The target is a transcriptional regulator from Sphingomonadaceae, possibly just one domain of it.

Target sequence: MAQDDQAPIAAHALQLALKAAGDNQSELARVCGCSQGAVWQMLNKPQPRLSHLYVLKVEQAYGIPRHLLRPDIYPRPIEAVQTDQVQAA

Starting nanobody (VHH), numbered sequentially along the chain: EVQLVESGGGLVQPGGSLRLSCVGSGRTSDILLRGWYRQAPGQEPEFLARILRVGIIHYADSVKGRFTISRDLAKSTVYLQMDYLKPEDTAVYYCNAVFYYTPPEAWGQGTQVTVSS

Co-folded model of the target and the binder:
Amino acid sequence: MAQDDQAPIAAHALQLALKAAGDNQSELARVCGCSQGAVWQMLNKPQPRLSHLYVLKVEQAYGIPRHLLRPDIYPRPIEAVQTDQVQAA
Amino acid sequence: EVQLVESGGGLVQPGGSLRLSCVGSGRTSDILLRGWYRQAPGQEPEFLARILRVGIIHYADSVKGRFTISRDLAKSTVYLQMDYLKPEDTAVYYCNAVFYYTPPEAWGQGTQVTVSS
């Protein structure tokens, strides 16, 4: 993927994280271990994305893969795209 | 591609109960969460409840205590149990699925719930 395509992916994954937190910035902040203001700032940047500091915490809490949260840092596993992992969903 | 089909709507008297079902089919591997929304004519859609793949559940304050979301993973089905129904609950009820990878969300066609005497 081109680098410009990654910004929409990361922005979408941050919106997924907020939705997973019940649309509650304070709850997402608690999961990240940061202030609600830090969450607000990440959401309101021109290209919103989760800070790398919180990626593994959000993945652990909500099951949102790190390669979606920060595709610029974590490569997408080939097997995750093609597996039957979601029979539980 | 995922298809979602709602059922279980109908006419019910105030104070009654209904159970809605949302059956999913197709590639369900990409689903992060399933949810329920409703929309009355001329109004914006209203979030009601969601259940994440990991099992976390959220409710809108307006229905907390009256509505219960649940699922049957083997049937790829999500349910909305609605108790103590009021005329203000009259709406078309939609289920959705939110994906990890591919916006937009998938939506069902909706099922009508009418609460009146």

All structures and outcomes here are computed predictions, not measurements from an assay.

## Variant 1: L52M

The binder's Leu52, in CDR2, rests against the target's Ala20 and Tyr62, and this swap makes it methionine. The predicted outcome for binding is a steep decline. No reliable bound arrangement emerges, so there are no new contacts to inspect. Perhaps a longer, more flexible side chain fits poorly here. The starting design remains the running best.

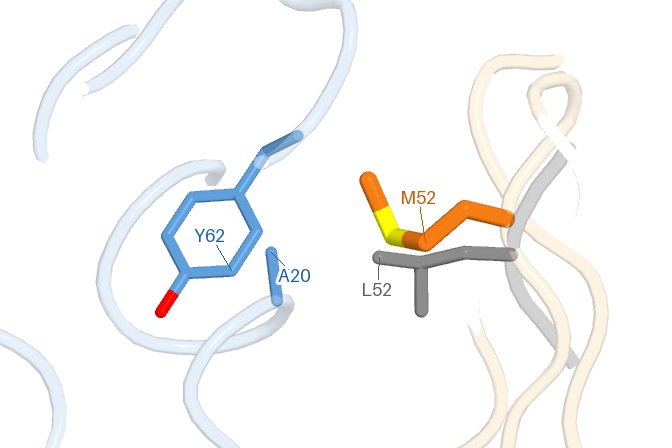
L52M beside the target's Ala20 and Tyr62, with the old side chain in gray, the new one in orange and target residues in blue. Only one of the repeated predictions is pictured each time, with dashes for its possible hydrogen bonds; the text counts only contacts that most of the models share.

## Variant 2: Y100F

Tyr100, in the binder's CDR3, lies against the target's Pro65 and Leu68. With Y100F, which removes only its hydroxyl, the binder ends up binding better in the prediction. The ring now meets the target's Gly63, Ile64 and Pro65, a largely nonpolar loop that plausibly suits a ring without a polar tip. The gain comes even though the binder's Arg50 loses its backbone hydrogen bond and packing with the target's Lys19, and its His58 stops packing against Ala20. Y100F joins the running best.

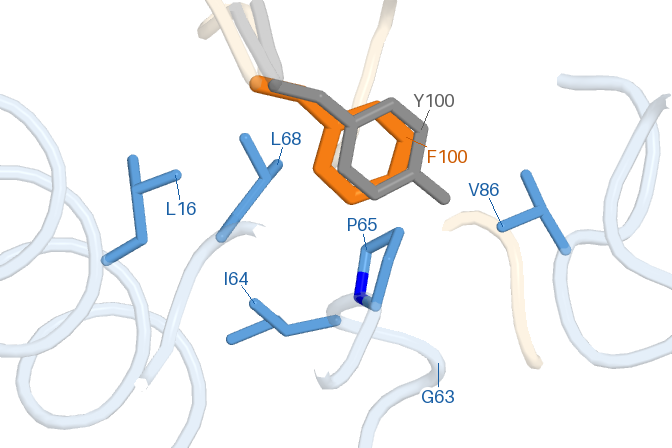
Y100F with target residues including Gly63, Ile64, Pro65 and Leu68.

## Variant 3: L32W

In CDR1, the binder's Leu32 touches two hydrophobic target residues, Leu16 and Ile64. Honestly, the L32W mutant looks like a big step backward for predicted binding. The complex cannot be modelled with confidence. Tryptophan's double ring may simply be too bulky for the space, and the swap is dropped.

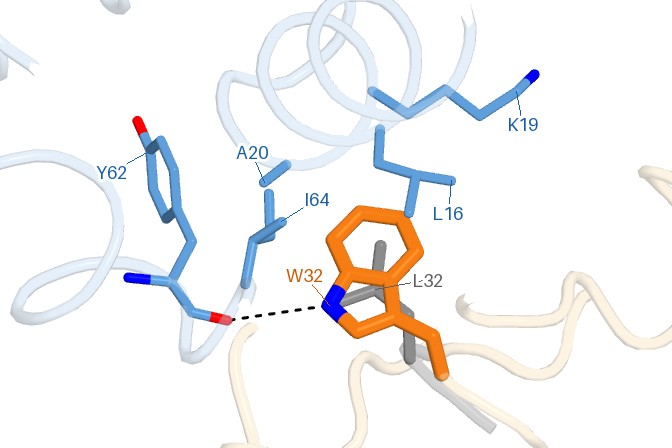
L32W with target residues including Leu16, Ala20 and Ile64.

## Variant 4: L32F

The same Leu32, still against the target's Leu16 and Ile64, now becomes phenylalanine. The binder's predicted affinity rises sharply. Phe32 keeps both contacts and also reaches Ala20, on the same target helix as Leu16. A single ring probably fills this hydrophobic space more fully than leucine, without tryptophan's bulk.

Elsewhere in the binder, Arg50 regains its hydrogen bond to the target's Lys19 backbone, His58 returns to Ala20, and Phe99 gains a backbone hydrogen bond to His12, while Phe100 leaves Ile64. The running best now carries Y100F and L32F.

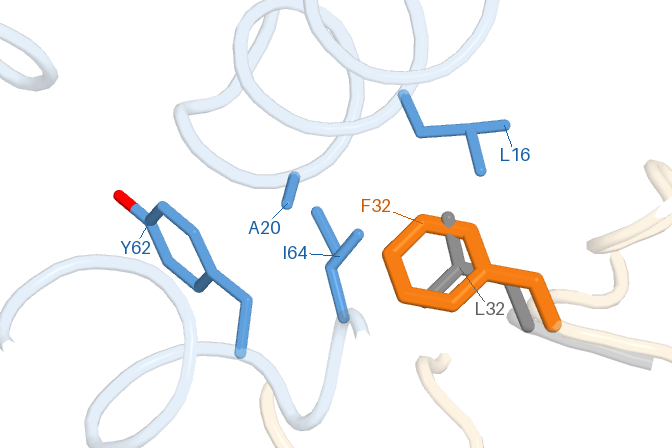
L32F with the target's Leu16, Ala20, Tyr62 and Ile64.

## Variant 5: D30L

The binder's Asp30, in CDR1, has no lasting contact with the target. So here's the deal with the D30L variant: it is predicted to bind about the same. Leucine finds no steady partner either, which likely explains why trading a charge for a hydrophobic group achieves so little. A backbone hydrogen bond from the binder's Phe100 to the target's His12 disappears at no evident cost. Asp30 stays.

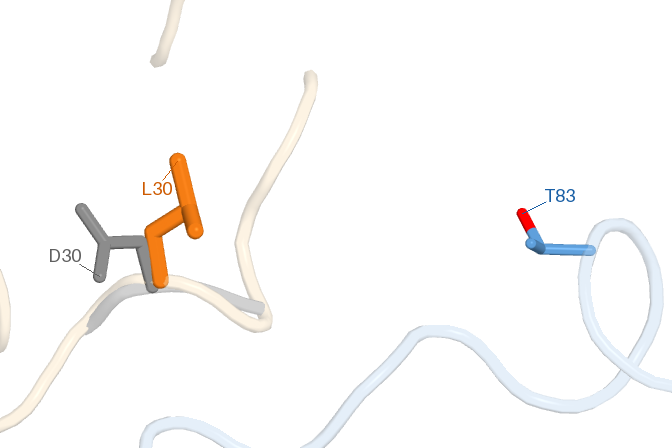
D30L with the target's Thr83.

## Variant 6: Y101N

Tyr101, in the binder's CDR3, leans on the target's Leu68 and Arg76. Swapping it for small, polar asparagine brings no real change in predicted binding. Asn101 only grazes the target's His12 and Leu68, so the ring's packing seems to contribute little. The running best is unchanged.

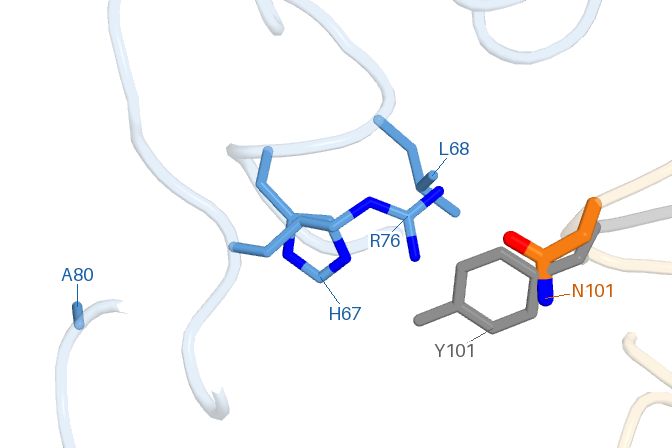
Y101N with target residues including His67, Leu68 and Arg76.

## Variant 7: F32M

The binder's Phe32 sits against the target's Leu16, Ala20 and Ile64. As for F32M, the binder ends up with weaker predicted binding. Methionine retains Leu16 and Ile64 but misses Ala20, as leucine did. The binder's His58 also loses its packing on Ala20, and Phe100's added contacts with the target's Gly63 and Ile64 don't make up the difference. Being hydrophobic is apparently not enough here, and the shape of a flat, rigid ring seems to matter. Phe32 stays.

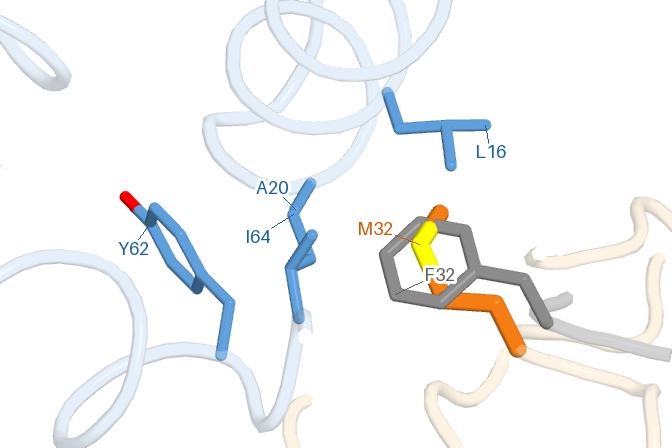
F32M with the target's Leu16, Ala20, Tyr62 and Ile64.

## Variant 8: R53K

Arg53, in the binder's CDR2, hydrogen bonds to the backbone of Val86, near the target's C-terminus. Honestly, the R53K mutant looks like a wash in the prediction. Lysine keeps the positive charge but trades that bond for a contact with the target's Ala89. The particular contact made at this end of the target may matter little. The swap is not kept.

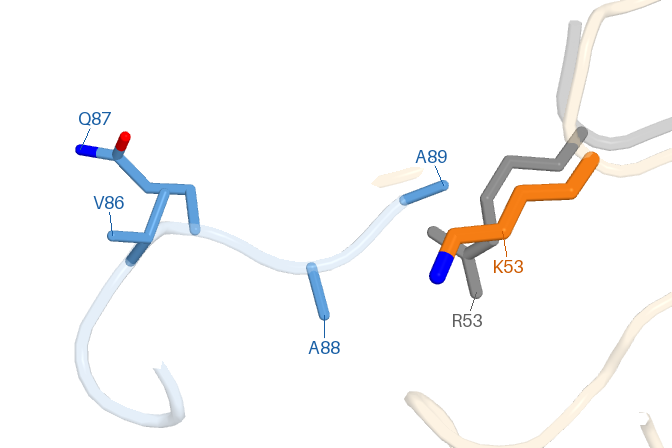
R53K with the target's Val86, Gln87, Ala88 and Ala89.

## Variant 9: F100S

In the running best, Phe100 nestles against the target's Pro65 and Leu68, and its backbone hydrogen bonds to His12. The binder is modified through F100S, and its predicted affinity falls sharply. Serine merely brushes the target's His12, Leu16 and Leu68. Since D30L lost the hydrogen bond without harm, the missing ring is the likelier cause: a small polar side chain cannot cover this nonpolar surface. Phe100 stays.

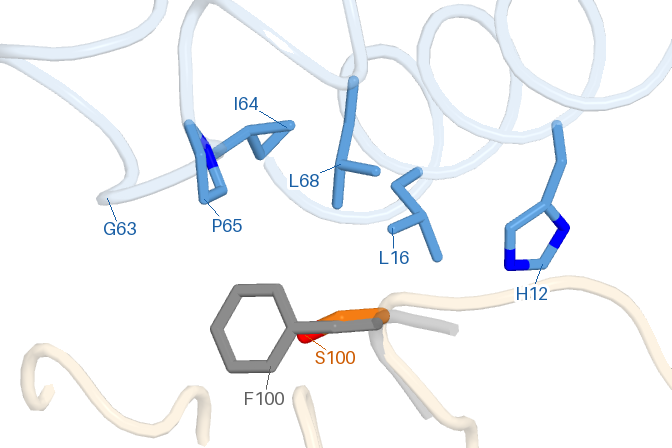
F100S with target residues including His12, Leu16, Pro65 and Leu68.

## Variant 10: H58L

The binder's His58, in CDR2, hydrogen bonds to the backbone of the target's Ala20 and touches Ala20, Ala21 and Gly22, where a helix ends. So here's the deal with H58L: predicted binding is about the same. Leucine keeps only the packing against Ala20. Either the other contacts are worth little or a more hydrophobic side chain offsets their loss. The running best keeps histidine.

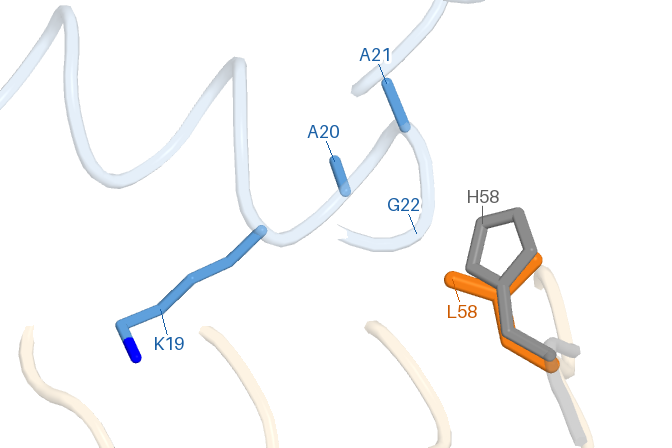
H58L with the target's Lys19, Ala20, Ala21 and Gly22.

## Variant 11: Y101V

The binder's Tyr101, against the target's Leu68 and Arg76, is changed to valine. The predicted outcome for binding is no real change. The short, branched side chain touches only Leu68. The binder also loses Phe100's backbone hydrogen bond to the target's His12 and Glu105's salt bridge with Lys19, which suggests that neither is essential. The swap is not carried forward.

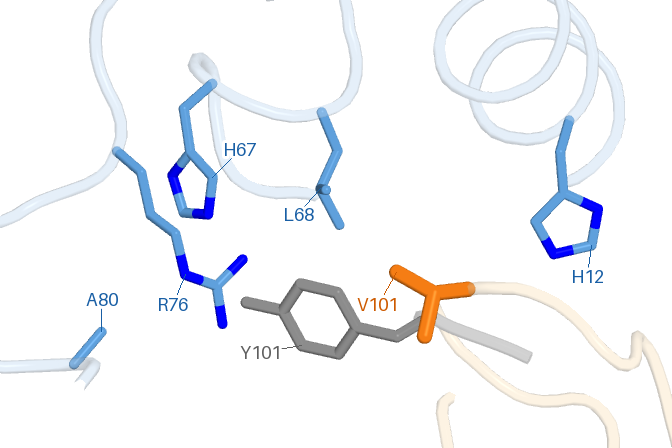
Y101V with target residues including His12, Leu68 and Arg76.

## Variant 12: Y101L

Here leucine replaces Tyr101 and its ring's contacts with the target's Leu68 and Arg76. The binder ends up binding about as well as before, by prediction. Leu101 keeps Leu68 and reaches the target's Ile9, while the binder's Glu105 again loses its salt bridge. Even a new hydrophobic contact brings no net gain, consistent with a peripheral role for this side chain. Tyr101 stays.

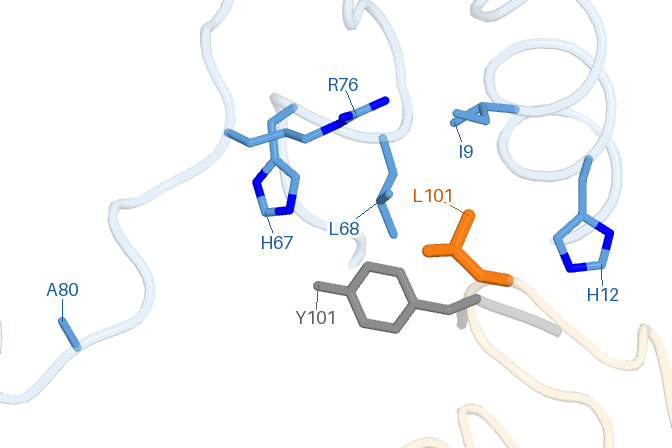
Y101L with target residues including Ile9, Leu68 and Arg76.

## Variant 13: R50S

Arg50, in the binder's CDR2, forms a salt bridge with the target's Asp23 and a hydrogen bond to the Lys19 backbone, though it also lies near that lysine's positive charge. Honestly, the R50S mutant looks like a step backward in predicted binding. Serine makes no steady contact, presumably because it is too short. Arginine's favorable interactions appear to outweigh any repulsion from the lysine, and it stays in the running best.

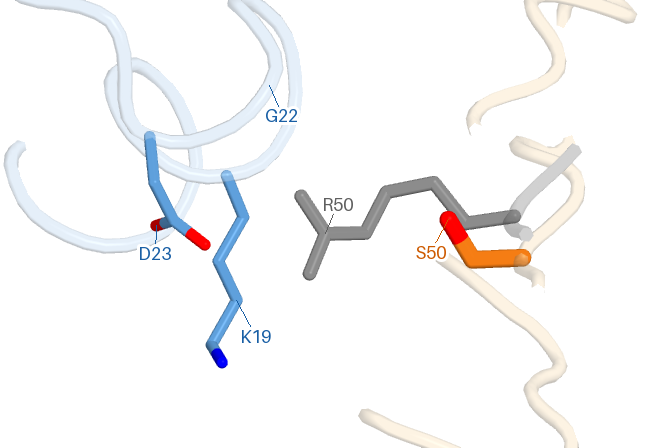
R50S with the target's Lys19, Gly22 and Asp23.

## Variant 14: R27K

The binder's Arg27, in CDR1, has no consistent partner on the target. With R27K, predicted affinity holds steady. Lysine has no partner either and preserves the charge, so the target probably sees little difference. The swap is left out.

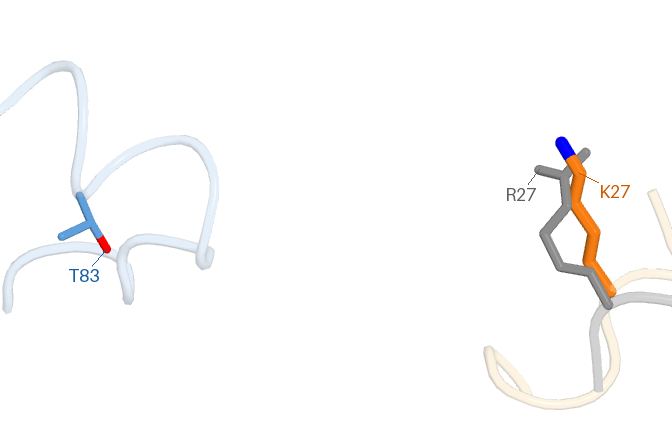
R27K with the target's Thr83.

## Variant 15: Y101A

This swap cuts the binder's Tyr101 down to alanine, removing the ring that meets the target's Leu68 and Arg76. So here's the deal: the variant is predicted to bind about the same. Ala101 only skims the target's His12 and Leu68. With asparagine, valine, leucine and alanine all tolerated, this side chain looks dispensable, in contrast to its neighbor Phe100. The running best is unchanged.

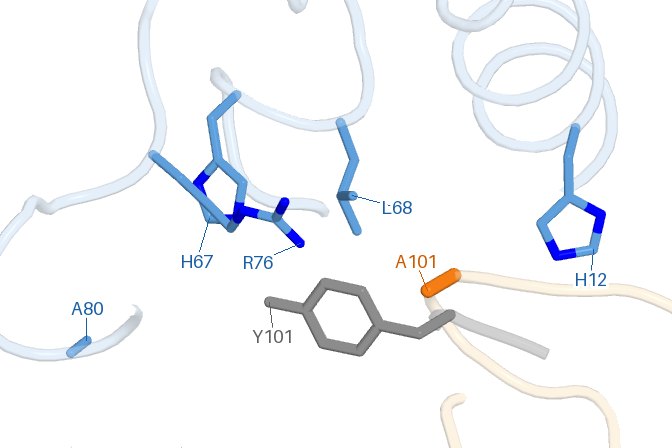
Y101A with target residues including His12, Leu68 and Arg76.

## Variant 16: F99W

Phe99, in the binder's CDR3, engages the target only through a backbone hydrogen bond to His12. It is changed to tryptophan, and the predicted outcome for binding is a decline. That bond survives, while the binder's Glu105 loses its salt bridge with the target's Lys19. Y101V and Y101L lost the same bridge harmlessly, so the contacts don't explain this result. The larger ring might disturb the shape of CDR3. Phe99 stays.

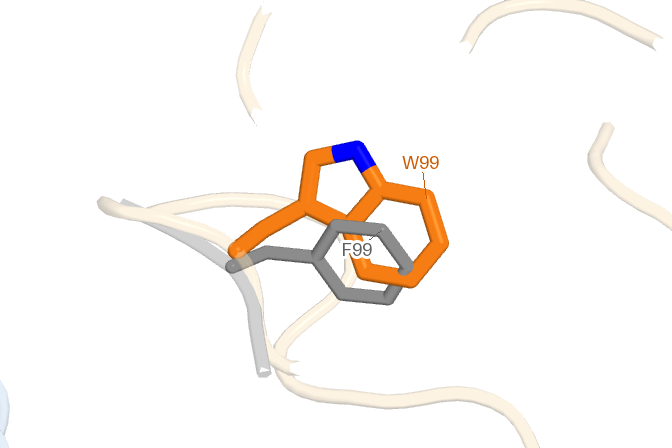
F99W, with no target residue close enough to be drawn.

## Variant 17: S29F

Ser29, in the binder's CDR1, touches Gln87 in the target's C-terminal tail. As for S29F, the binder ends up with about the same predicted binding. The ring finds no lasting contact, and losing Gln87 has no apparent cost, again suggesting that the tail offers little grip. Serine stays.

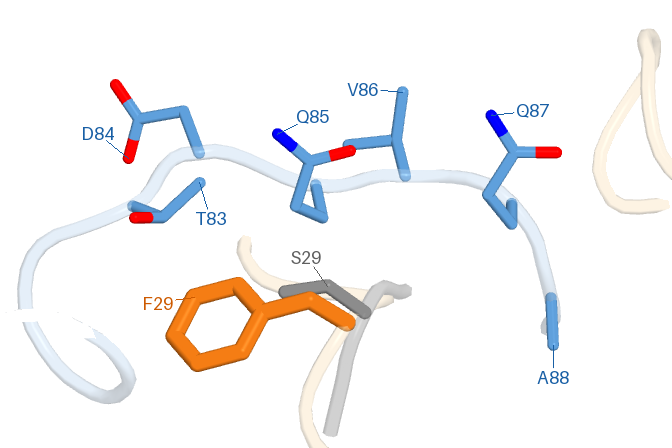
S29F with the target's residues from Thr83 to Ala88.

## Variant 18: L52T

In the running best, the binder's Leu52 touches only the target's Ala20. Honestly, the L52T mutant looks like a wash for predicted binding. Threonine keeps that contact, although the binder's His58 stops packing against Ala20. A compact, branched side chain seems sufficient here. That fits the idea that methionine is too long, though L52M was tried on the starting design. The swap is not kept.

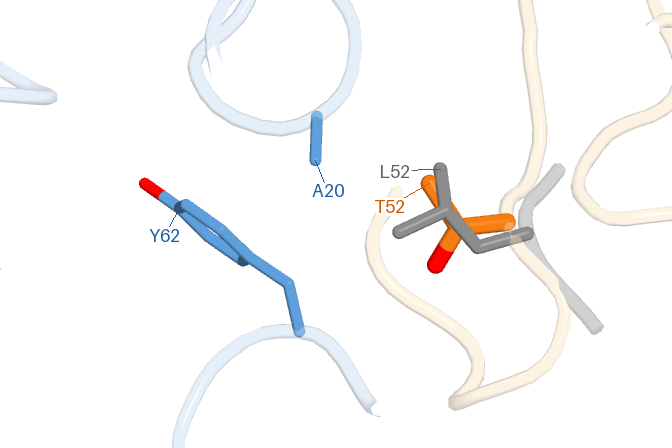
L52T with the target's Ala20 and Tyr62.

## The overall best

The best design carries Y100F and L32F. It is predicted to bind far better than the start, with a confidently modelled interface.

Final sequence: EVQLVESGGGLVQPGGSLRLSCVGSGRTSDIFLRGWYRQAPGQEPEFLARILRVGIIHYADSVKGRFTISRDLAKSTVYLQMDYLKPEDTAVYYCNAVFFYTPPEAWGQGTQVTVSS

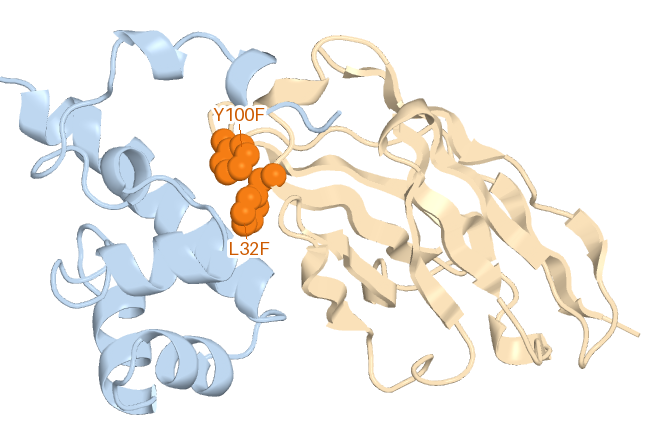
The whole final complex, with the target in pale blue, the binder in pale orange and the side chains that differ from the start as orange spheres.

## What this target wants

The predictions favor two phenylalanines on neighboring hydrophobic patches. At binder position 32, the ring meets the target's Leu16, Ala20 and Ile64, where leucine and methionine do less well and tryptophan does far worse. At position 100, it covers the target's Pro65 and Leu68, outperforming tyrosine and, by a wide margin, serine.

They also favor keeping the binder's Arg50, whose long, positive side chain reaches the target's Asp23 and the Lys19 backbone. Position 52 accepts compact leucine or threonine against the target's Ala20, and position 99 prefers phenylalanine. The binder's Leu33 and Val98 touch the target's Lys19, and its Val54 and Ile56 touch Tyr62, but their importance is untested.

Binder position 101 is broadly tolerant, and the single swaps tried at 27, 29, 30, 53 and 58 make little predicted difference. The changes to avoid, by these predictions, are tryptophan at 32 or 99, methionine at 32 or 52, and serine in place of Arg50 or Phe100.